The target is a eukaryotic E2 ubiquitin-conjugating enzyme.

Target sequence: NSTNTAETLLQEDPPAGVSGAPSENNIMVWNAVIFGPEGTPFEDGTFKLTIEFTEEYPNKPPTVRFVSKMFHPNVYADGSICLDILQNRWSPTYDVSSILTSIQSLLDEPNPNSPANSQAAQLYQENKREYEKRVSAIVEQSWRDC

Starting minibinder sequence: QILEELRELLRQMDEALKQFQDFMRAKSRIIRKAKDNGGSKEEIERLRRIFKKIKKAWQKFFRDLMKKILELYRELARQQ

Backbone model:
Amino acid sequence: NSTNTAETLLQEDPPAGVSGAPSENNIMVWNAVIFGPEGTPFEDGTFKLTIEFTEEYPNKPPTVRFVSKMFHPNVYADGSICLDILQNRWSPTYDVSSILTSIQSLLDEPNPNSPANSQAAQLYQENKREYEKRVSAIVEQSWRDC
Amino acid sequence: QILEELRELLRQMDEALKQFQDFMRAKSRIIRKAKDNGGSKEEIERLRRIFKKIKKAWQKFFRDLMKKILELYRELARQQ
Repeated sequence: NSTNTAETLLQEDPPAGVSGAPSENNIMVWNAVIFGPEGTPFEDGTFKLTIEFTEEYPNKPPTVRFVSKMFHPNVYADGSICLDILQNRWSPTYDVSSILTSIQSLLDEPNPNSPANSQAAQLYQENKREYEKRVSAIVEQSWRDC
Repeated sequence: QILEELRELLRQMDEALKQFQDFMRAKSRIIRKAKDNGGSKEEIERLRRIFKKIKKAWQKFFRDLMKKILELYRELARQQ
């Protein structure tokens, strides 16, 4: 029932290096921001995401989607994310902090076995200079997102 | 009232994100200008260290604000 899920969500502690809060009108939908990790091509980016929970959380994963435009081997054009802990490797012990931290780590270490954006995956493997140029443009674009 | 305070903190979060994005754009412009003017690697690195300190202050601000917002939601839940 939504009361139990809401109580679970309200016990979350904010993770380092990210920002996020429930939406004003719906505790089951969170607006989050991942700051691009230092030392990576995504550094200083402000990437917005939505996290939508259902009554089955934490037994089933939430739906997580980038709202900010993204260029990453494991992120689909619609913003959805190819990440095993959001799919077949979900555990009820994971919380919002662990989800956002895992996504932040994915920005630093793309998974070559889960390509969601073939152009980004190809550039990552074959032309790092062009990959970083495309990512740099996305980082700058993230600073104009509201 | 709790709801009014929550709305104000959410507005402050949104405004702070915009200000942080403005800071990132300014950082990018300043670093680019220094490079275009022949700035040494050491000068560029000094600028980056200054910006890193400011970025850390912003990160603390966001974390503290998130904590306040979550506490207000907890208070709303207790009233129900």

Every structure and every effect on binding described here is predicted by computation, not measured.

## Candidate 1: positions 59 and 67

Changing the binder's glutamine 59 to isoleucine and lysine 67 to methionine, both in helix 2, is expected to enhance affinity. Gln59 has no lasting contact, whereas isoleucine reaches the target's Phe35. Met67 rests against the target's Pro14 as lysine did, but without the charge. Both plausibly suit these nonpolar surfaces, though their contributions cannot be separated. This candidate becomes the parent, the design on which further substitutions are made.

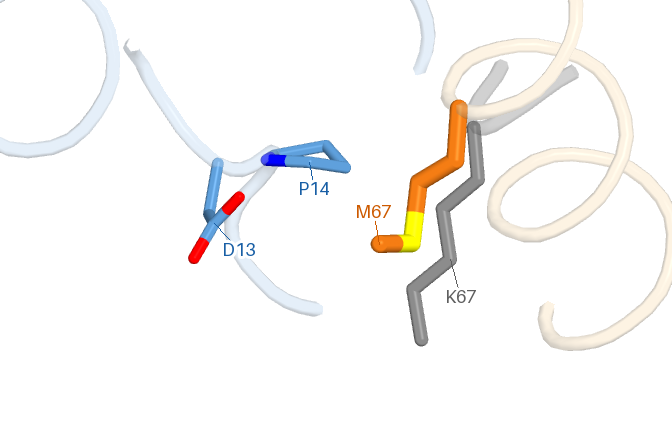
Lysine 67 to methionine near the target's Asp13 and Pro14, with the old side chain gray, the new one orange and target residues blue. Only one of the repeated predictions is pictured each time, with dashes for its possible hydrogen bonds; the description keeps to bonds found in a majority of the models.

## Candidate 2: positions 28 and 73

Serine 28 to phenylalanine, paired with tyrosine 73 to asparagine, is expected to reduce affinity. In helix 1, Phe28 keeps serine's contact with the target's Trp143 and adds Glu140. Tyr73, however, lies against the target's Leu10, Pro22 and Ile27 and hydrogen-bonds to the backbone of Pro22 and Ser23, while asparagine only grazes that region. Losing the ring is the likelier cause, though it is not isolated. The parent stays.

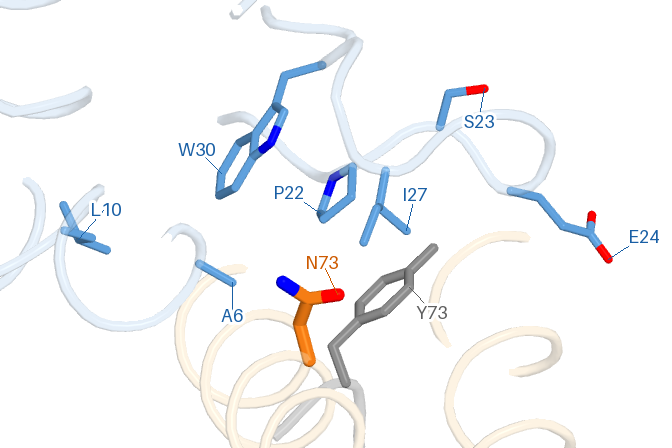
Tyrosine 73 to asparagine, with the target's Leu10, Pro22, Ser23 and Ile27 nearby.

## Candidate 3: position 12

With glutamine 12 changed to arginine, affinity is expected to stay about the same. Neither side chain at this helix 1 position holds on to the target, so the added charge apparently finds no partner. Arginine is not carried forward.

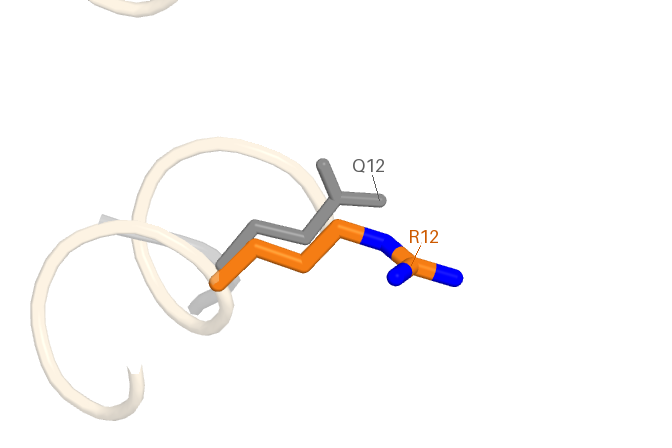
Glutamine 12 to arginine, with no target residue close enough to be drawn.

## Candidate 4: positions 24 and 66

Methionine 24 to lysine and methionine 66 to phenylalanine are together expected to reduce affinity sharply. In the parent, Met24 sits against the target's Asp44 and Trp143, and Met66 against Pro14, Ser19 and Gly20. The candidate cannot be placed reliably on the target. A charge beside the tryptophan or a rigid ring against the glycine could each be responsible, and both methionines remain.

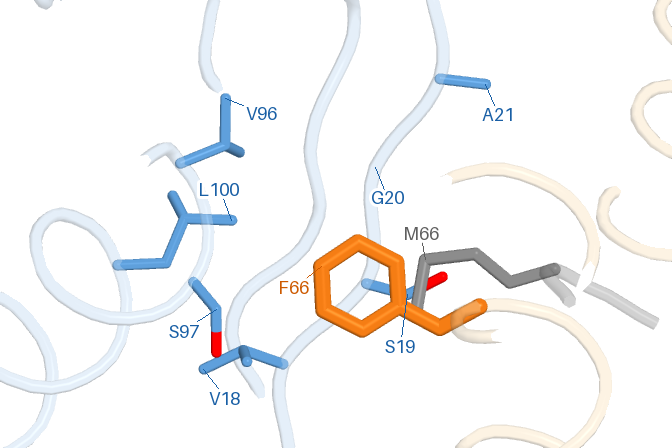
Methionine 66 to phenylalanine near the target's Val18, Ser19, Gly20 and Ala21.

## Candidate 5: positions 17 and 67

A large drop in affinity is expected from leucine 17 to tryptophan with methionine 67 to leucine. Leu67 still meets the target's Pro14, and Trp17 extends leucine's contacts with Val33 and Thr46 to Phe35 and Lys48. But the binder's Gln21 loses its hydrogen bond and packing with Thr46, gaining a backbone bond to Asp145, and its Phe62 leaves Phe35. The bulky indole may displace its neighbors, although Leu67 could contribute. Neither substitution is kept.

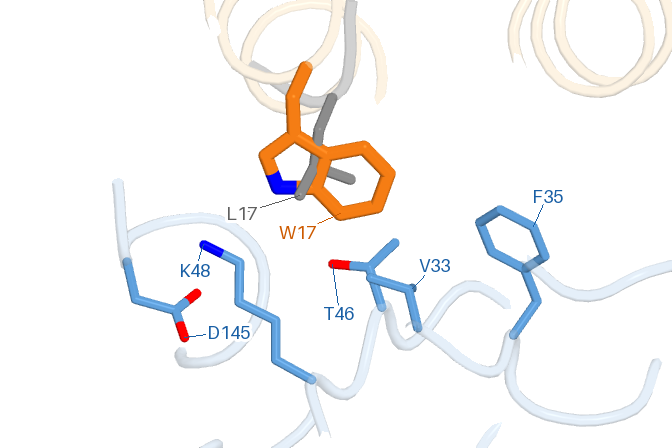
Leucine 17 to tryptophan beside the target's Val33, Phe35, Thr46 and Lys48.

## Candidate 6: positions 17 and 55

Leucine 17 to glycine, combined with lysine 55 to tyrosine, is expected to reduce affinity greatly. No dependable binding arrangement emerges. Glycine removes the side chain that covers the target's Val33 and Thr46 and tends to destabilize helices, while tyrosine cannot reproduce the salt bridge from Lys55 to the target's Asp44. Either loss could matter, and the parent is unchanged.

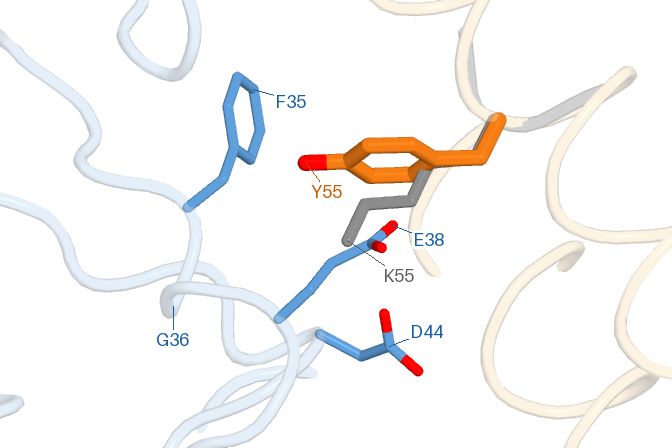
Lysine 55 to tyrosine, laid onto the parent's pose near the target's Phe35, Glu38 and Asp44.

## Candidate 7: position 70

Changing leucine 70 to isoleucine is expected to enhance affinity. This helix 2 residue keeps its contact with the target's Trp30 and trades Pro22 for Leu10. The binder's Tyr73 and Arg74 both stop packing against that leucine; Tyr73 also loses its backbone bond to Pro22, and Arg74 picks up the target's Glu7. Branching closer to the backbone may fit this hydrophobic patch better, though the contacts alone show no obvious net gain. This candidate is the new parent.

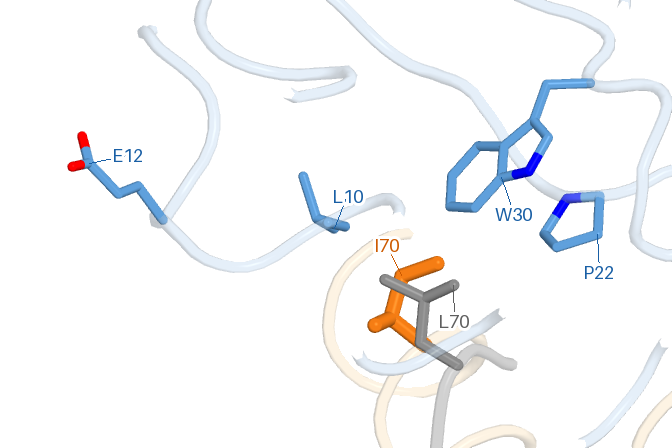
Leucine 70 to isoleucine among the target's Leu10, Pro22 and Trp30.

## Candidate 8: position 66

On its own, methionine 66 to tyrosine is expected to reduce affinity substantially. Tyrosine keeps the target's Pro14 and Gly20, leaves Ser19, and reaches Pro15, Ala21 and Trp30. Meanwhile the binder's Ile70 loses Trp30, and its Arg63 loses a hydrogen bond to the Pro14 backbone. Together with the phenylalanine candidate, this suggests that the site accommodates a flexible chain better than an aromatic ring. Met66 stays.

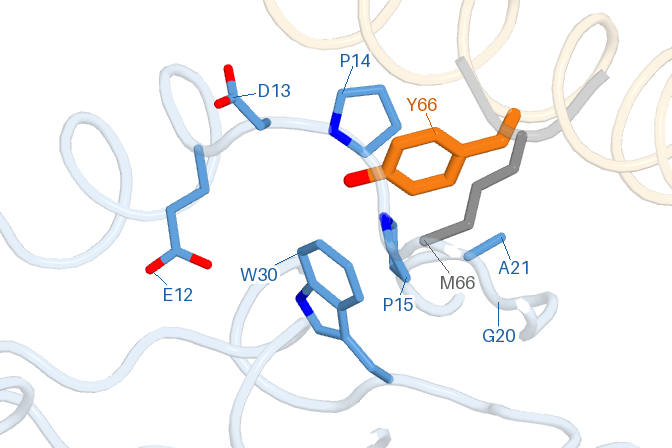
Methionine 66 to tyrosine near the target's Pro14, Pro15, Gly20, Ala21 and Trp30.

## Candidate 9: positions 52 and 64

Lysine 52 to arginine and aspartate 64 to asparagine, both in helix 2, are expected to reduce affinity. Arg52 preserves the salt bridge to the target's Glu38, and position 64 has no persistent contact in either form. Farther away, the binder's Ile70 loses the target's Leu10, and its Arg74 shifts from Glu7 to Leu10. The local contacts do not explain the decline, and the pair is dropped.

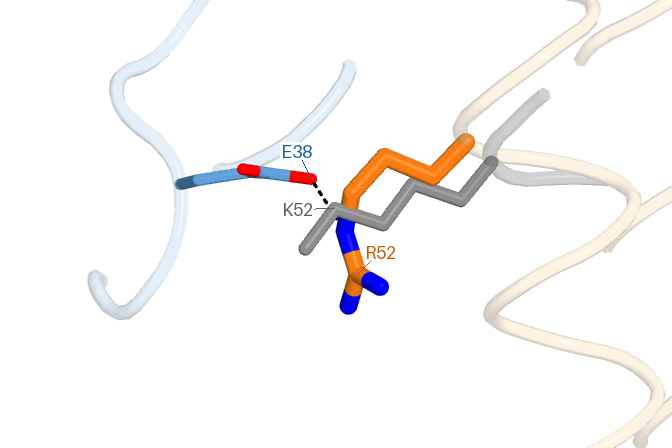
Lysine 52 to arginine beside the target's Glu38.

## Candidate 10: position 20

Affinity is expected to fall when phenylalanine 20 is changed to isoleucine. From helix 1, the ring spans the target's Phe35 and Thr46, whereas isoleucine reaches only Phe35. The binder's Gln21 also loses its hydrogen bond to Thr46. Although the binder's Leu17 gains Val33 and Lys48, the smaller side chain probably leaves this surface less well covered. Phe20 is retained.

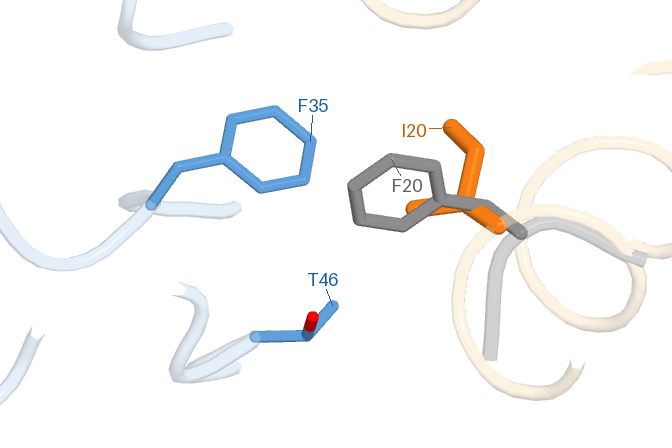
Phenylalanine 20 to isoleucine next to the target's Phe35 and Thr46.

## Candidate 11: positions 17 and 21

Leucine 17 to isoleucine with glutamine 21 to glutamate is expected to reduce affinity severely. The resulting complex is too uncertain to read contacts from. In the parent, Leu17 touches the target's Thr46, while Gln21 lies against Trp143 and hydrogen-bonds to Thr46 and the Ser142 backbone. Glutamate would replace an amide donor with a negative charge, though isoleucine's different shape could also hurt. The parent keeps both original residues.

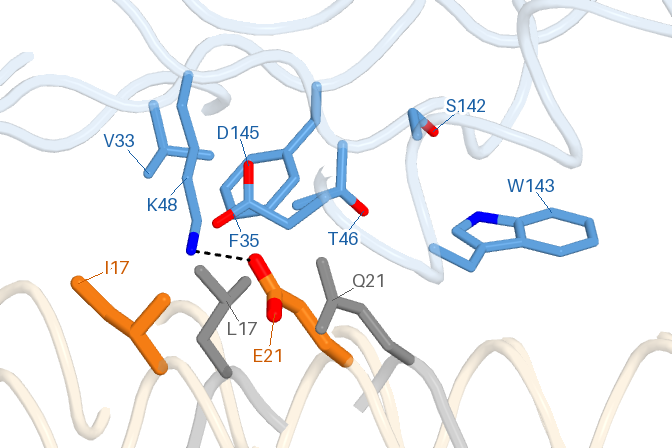
Glutamine 21 to glutamate and leucine 17 to isoleucine near the target's Val33, Thr46, Ser142 and Trp143.

## Candidate 12: position 10

Substituting the binder's leucine 10 to tyrosine is expected to reduce affinity markedly. Leucine touches only the target's Glu24; tyrosine adds Pro22 and Ser23, including a hydrogen bond to the Pro22 backbone. Along the same helix, however, Arg7 stops packing against Glu24, Leu17 leaves Thr46, and Gln21 loses its Thr46 hydrogen bond. The larger ring may gain its contacts by unseating helix 1. Leucine is kept.

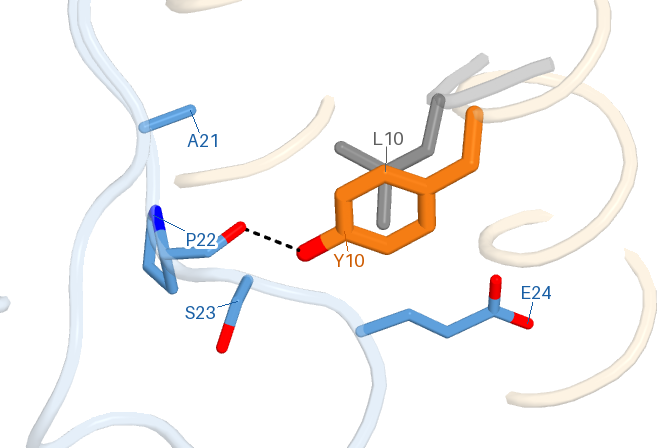
Leucine 10 to tyrosine beside the target's Pro22, Ser23 and Glu24.

## Candidate 13: positions 52 and 73

Together, lysine 52 to arginine and tyrosine 73 to asparagine are expected to reduce affinity. Arg52 only brushes the target's Glu38, where lysine forms a salt bridge. Tyr73 in this parent covers the target's Ala6, Pro22 and Ile27, and asparagine retains just faint contact with the last two. Both Asn73 candidates decline, which points to a need for the ring, although neither isolates it. The parent stands.

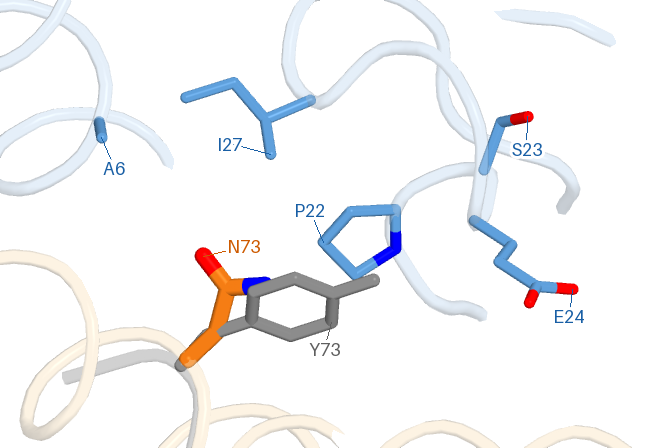
Tyrosine 73 to asparagine near the target's Ala6, Pro22 and Ile27.

## Candidate 14: position 55

Weaker binding is expected from lysine 55 to asparagine. The salt bridge to the target's Asp44 becomes a hydrogen bond from a shorter, neutral side chain. Since the tyrosine candidate also lacked this charge, a positive partner seems to suit the acidic loop best. Lys55 remains.

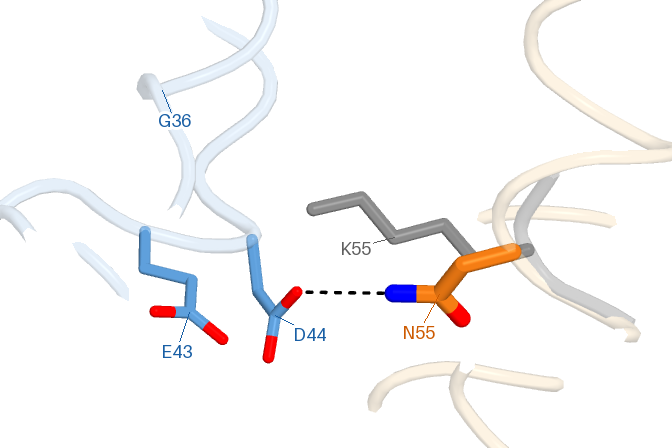
Lysine 55 to asparagine near the target's Glu43 and Asp44.

## Candidate 15: positions 28 and 52

Serine 28 to alanine plus lysine 52 to arginine is expected to leave affinity essentially unchanged. Alanine touches the target's Trp143 as serine does, so the hydroxyl appears dispensable. Arg52 has no sustained contact here, suggesting that the Glu38 salt bridge contributes little, unless alanine offsets its loss. That also cautions against blaming Arg52 for the earlier declines. Neither substitution is adopted.

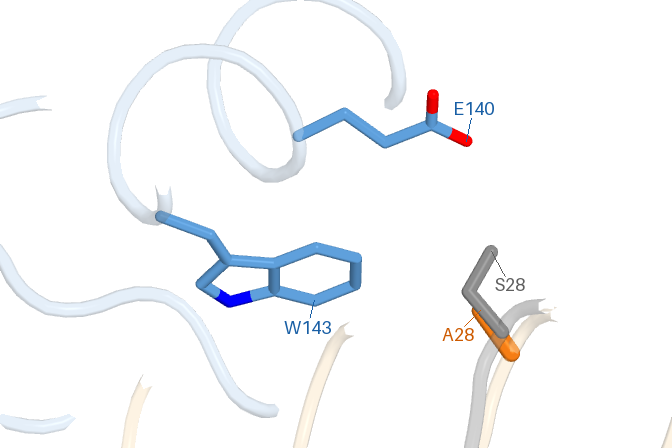
Serine 28 to alanine beside the target's Glu140 and Trp143.

## Candidate 16: position 25

Little change in affinity is expected from arginine 25 to lysine. Both long side chains lie against the target's Trp143 from helix 1, but only arginine hydrogen-bonds to its backbone. That bond therefore seems to add little. The parent keeps arginine.

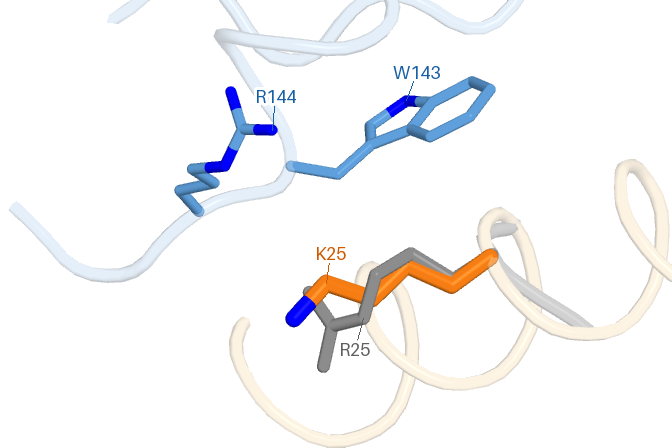
Arginine 25 to lysine near the target's Trp143 and Arg144.

## Candidate 17: position 18

Trimming lysine 18 to alanine is expected to reduce affinity. Neither residue at this helix 1 position maintains a target contact. The visible changes are on helix 2, where Ile70 loses the target's Leu10 and Tyr73 and Arg74 take it up. Longer-range attraction to the target's Asp145 could matter, but the contacts offer no direct explanation. Lys18 stays.

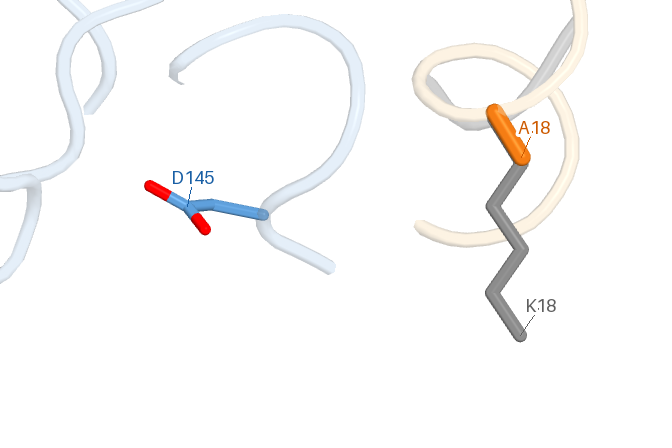
Lysine 18 to alanine near the target's Asp145.

## Candidate 18: positions 10 and 24

Leucine 10 to tyrosine, this time with methionine 24 to leucine, is expected to reduce affinity. Tyr10 hydrogen-bonds to the backbone of the target's Pro22 and Ser23, while the binder's Arg7 again loses its packing against Glu24 and Leu17 leaves Thr46. Leu24 preserves methionine's contacts with Asp44 and Trp143. The decline is milder than with Tyr10 alone, so Leu24 may compensate in part, but it is never tested by itself. The parent is retained.

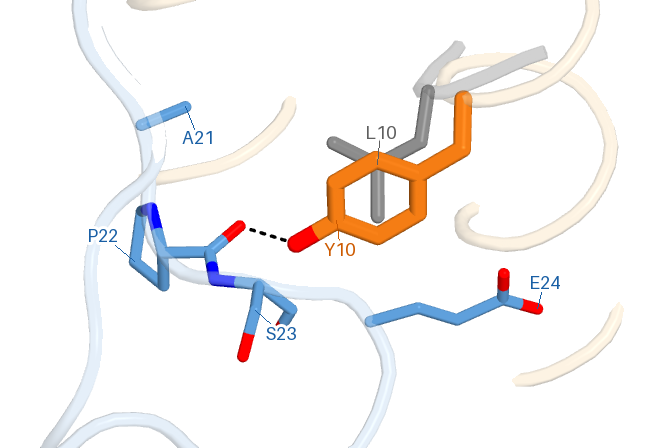
Leucine 10 to tyrosine alongside the target's Ala21, Pro22, Ser23 and Glu24.

## What the target favors

The best design is candidate 7, which carries glutamine 59 to isoleucine, lysine 67 to methionine and leucine 70 to isoleucine. Its interface is modelled with confidence, and it is expected to enhance affinity greatly over the starting design.

Final sequence: QILEELRELLRQMDEALKQFQDFMRAKSRIIRKAKDNGGSKEEIERLRRIFKKIKKAWIKFFRDLMMKIIELYRELARQQ

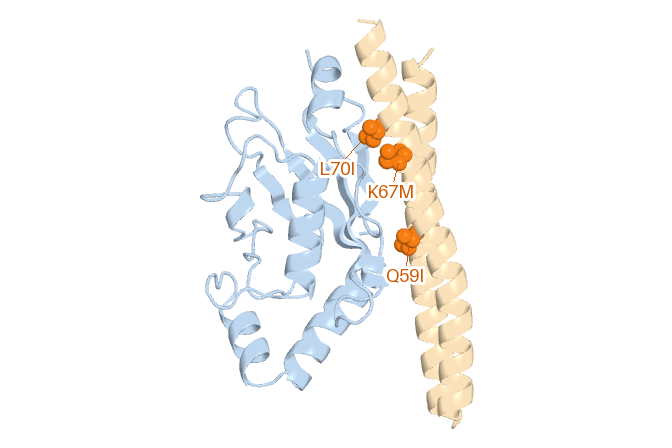
The final complex, with the target pale blue, the binder pale orange and the side chains that differ from the start shown as orange spheres.

On helix 2, the predictions favor moderately sized hydrophobic side chains: Ile59 beside Phe62 on the target's Phe35, Met66 and Met67 at Pro14, and Ile70 on the target's Leu10 and Trp30. They also favor a positive charge at 55 facing Asp44 and, less certainly, an aromatic ring at 73 over Pro22 and Ile27.

On helix 1, they favor Phe20 across the target's Phe35 and Thr46, and leucine at 10. Leu17, the neutral amide of Gln21 and a nonpolar residue at 24 also look worth keeping around Thr46 and Trp143, though that evidence comes from paired substitutions. Positions 12, 25 and 28 appear to tolerate the modest changes tried, whereas Lys18 is favored despite having no steady contact.

The predictions argue against shrinking the side chains at 20 and 73, neutralizing 55, or introducing aromatic rings at 10, 66 and probably 17. Those rings touch more of the target, but apparently at the expense of the contacts their neighbors already make.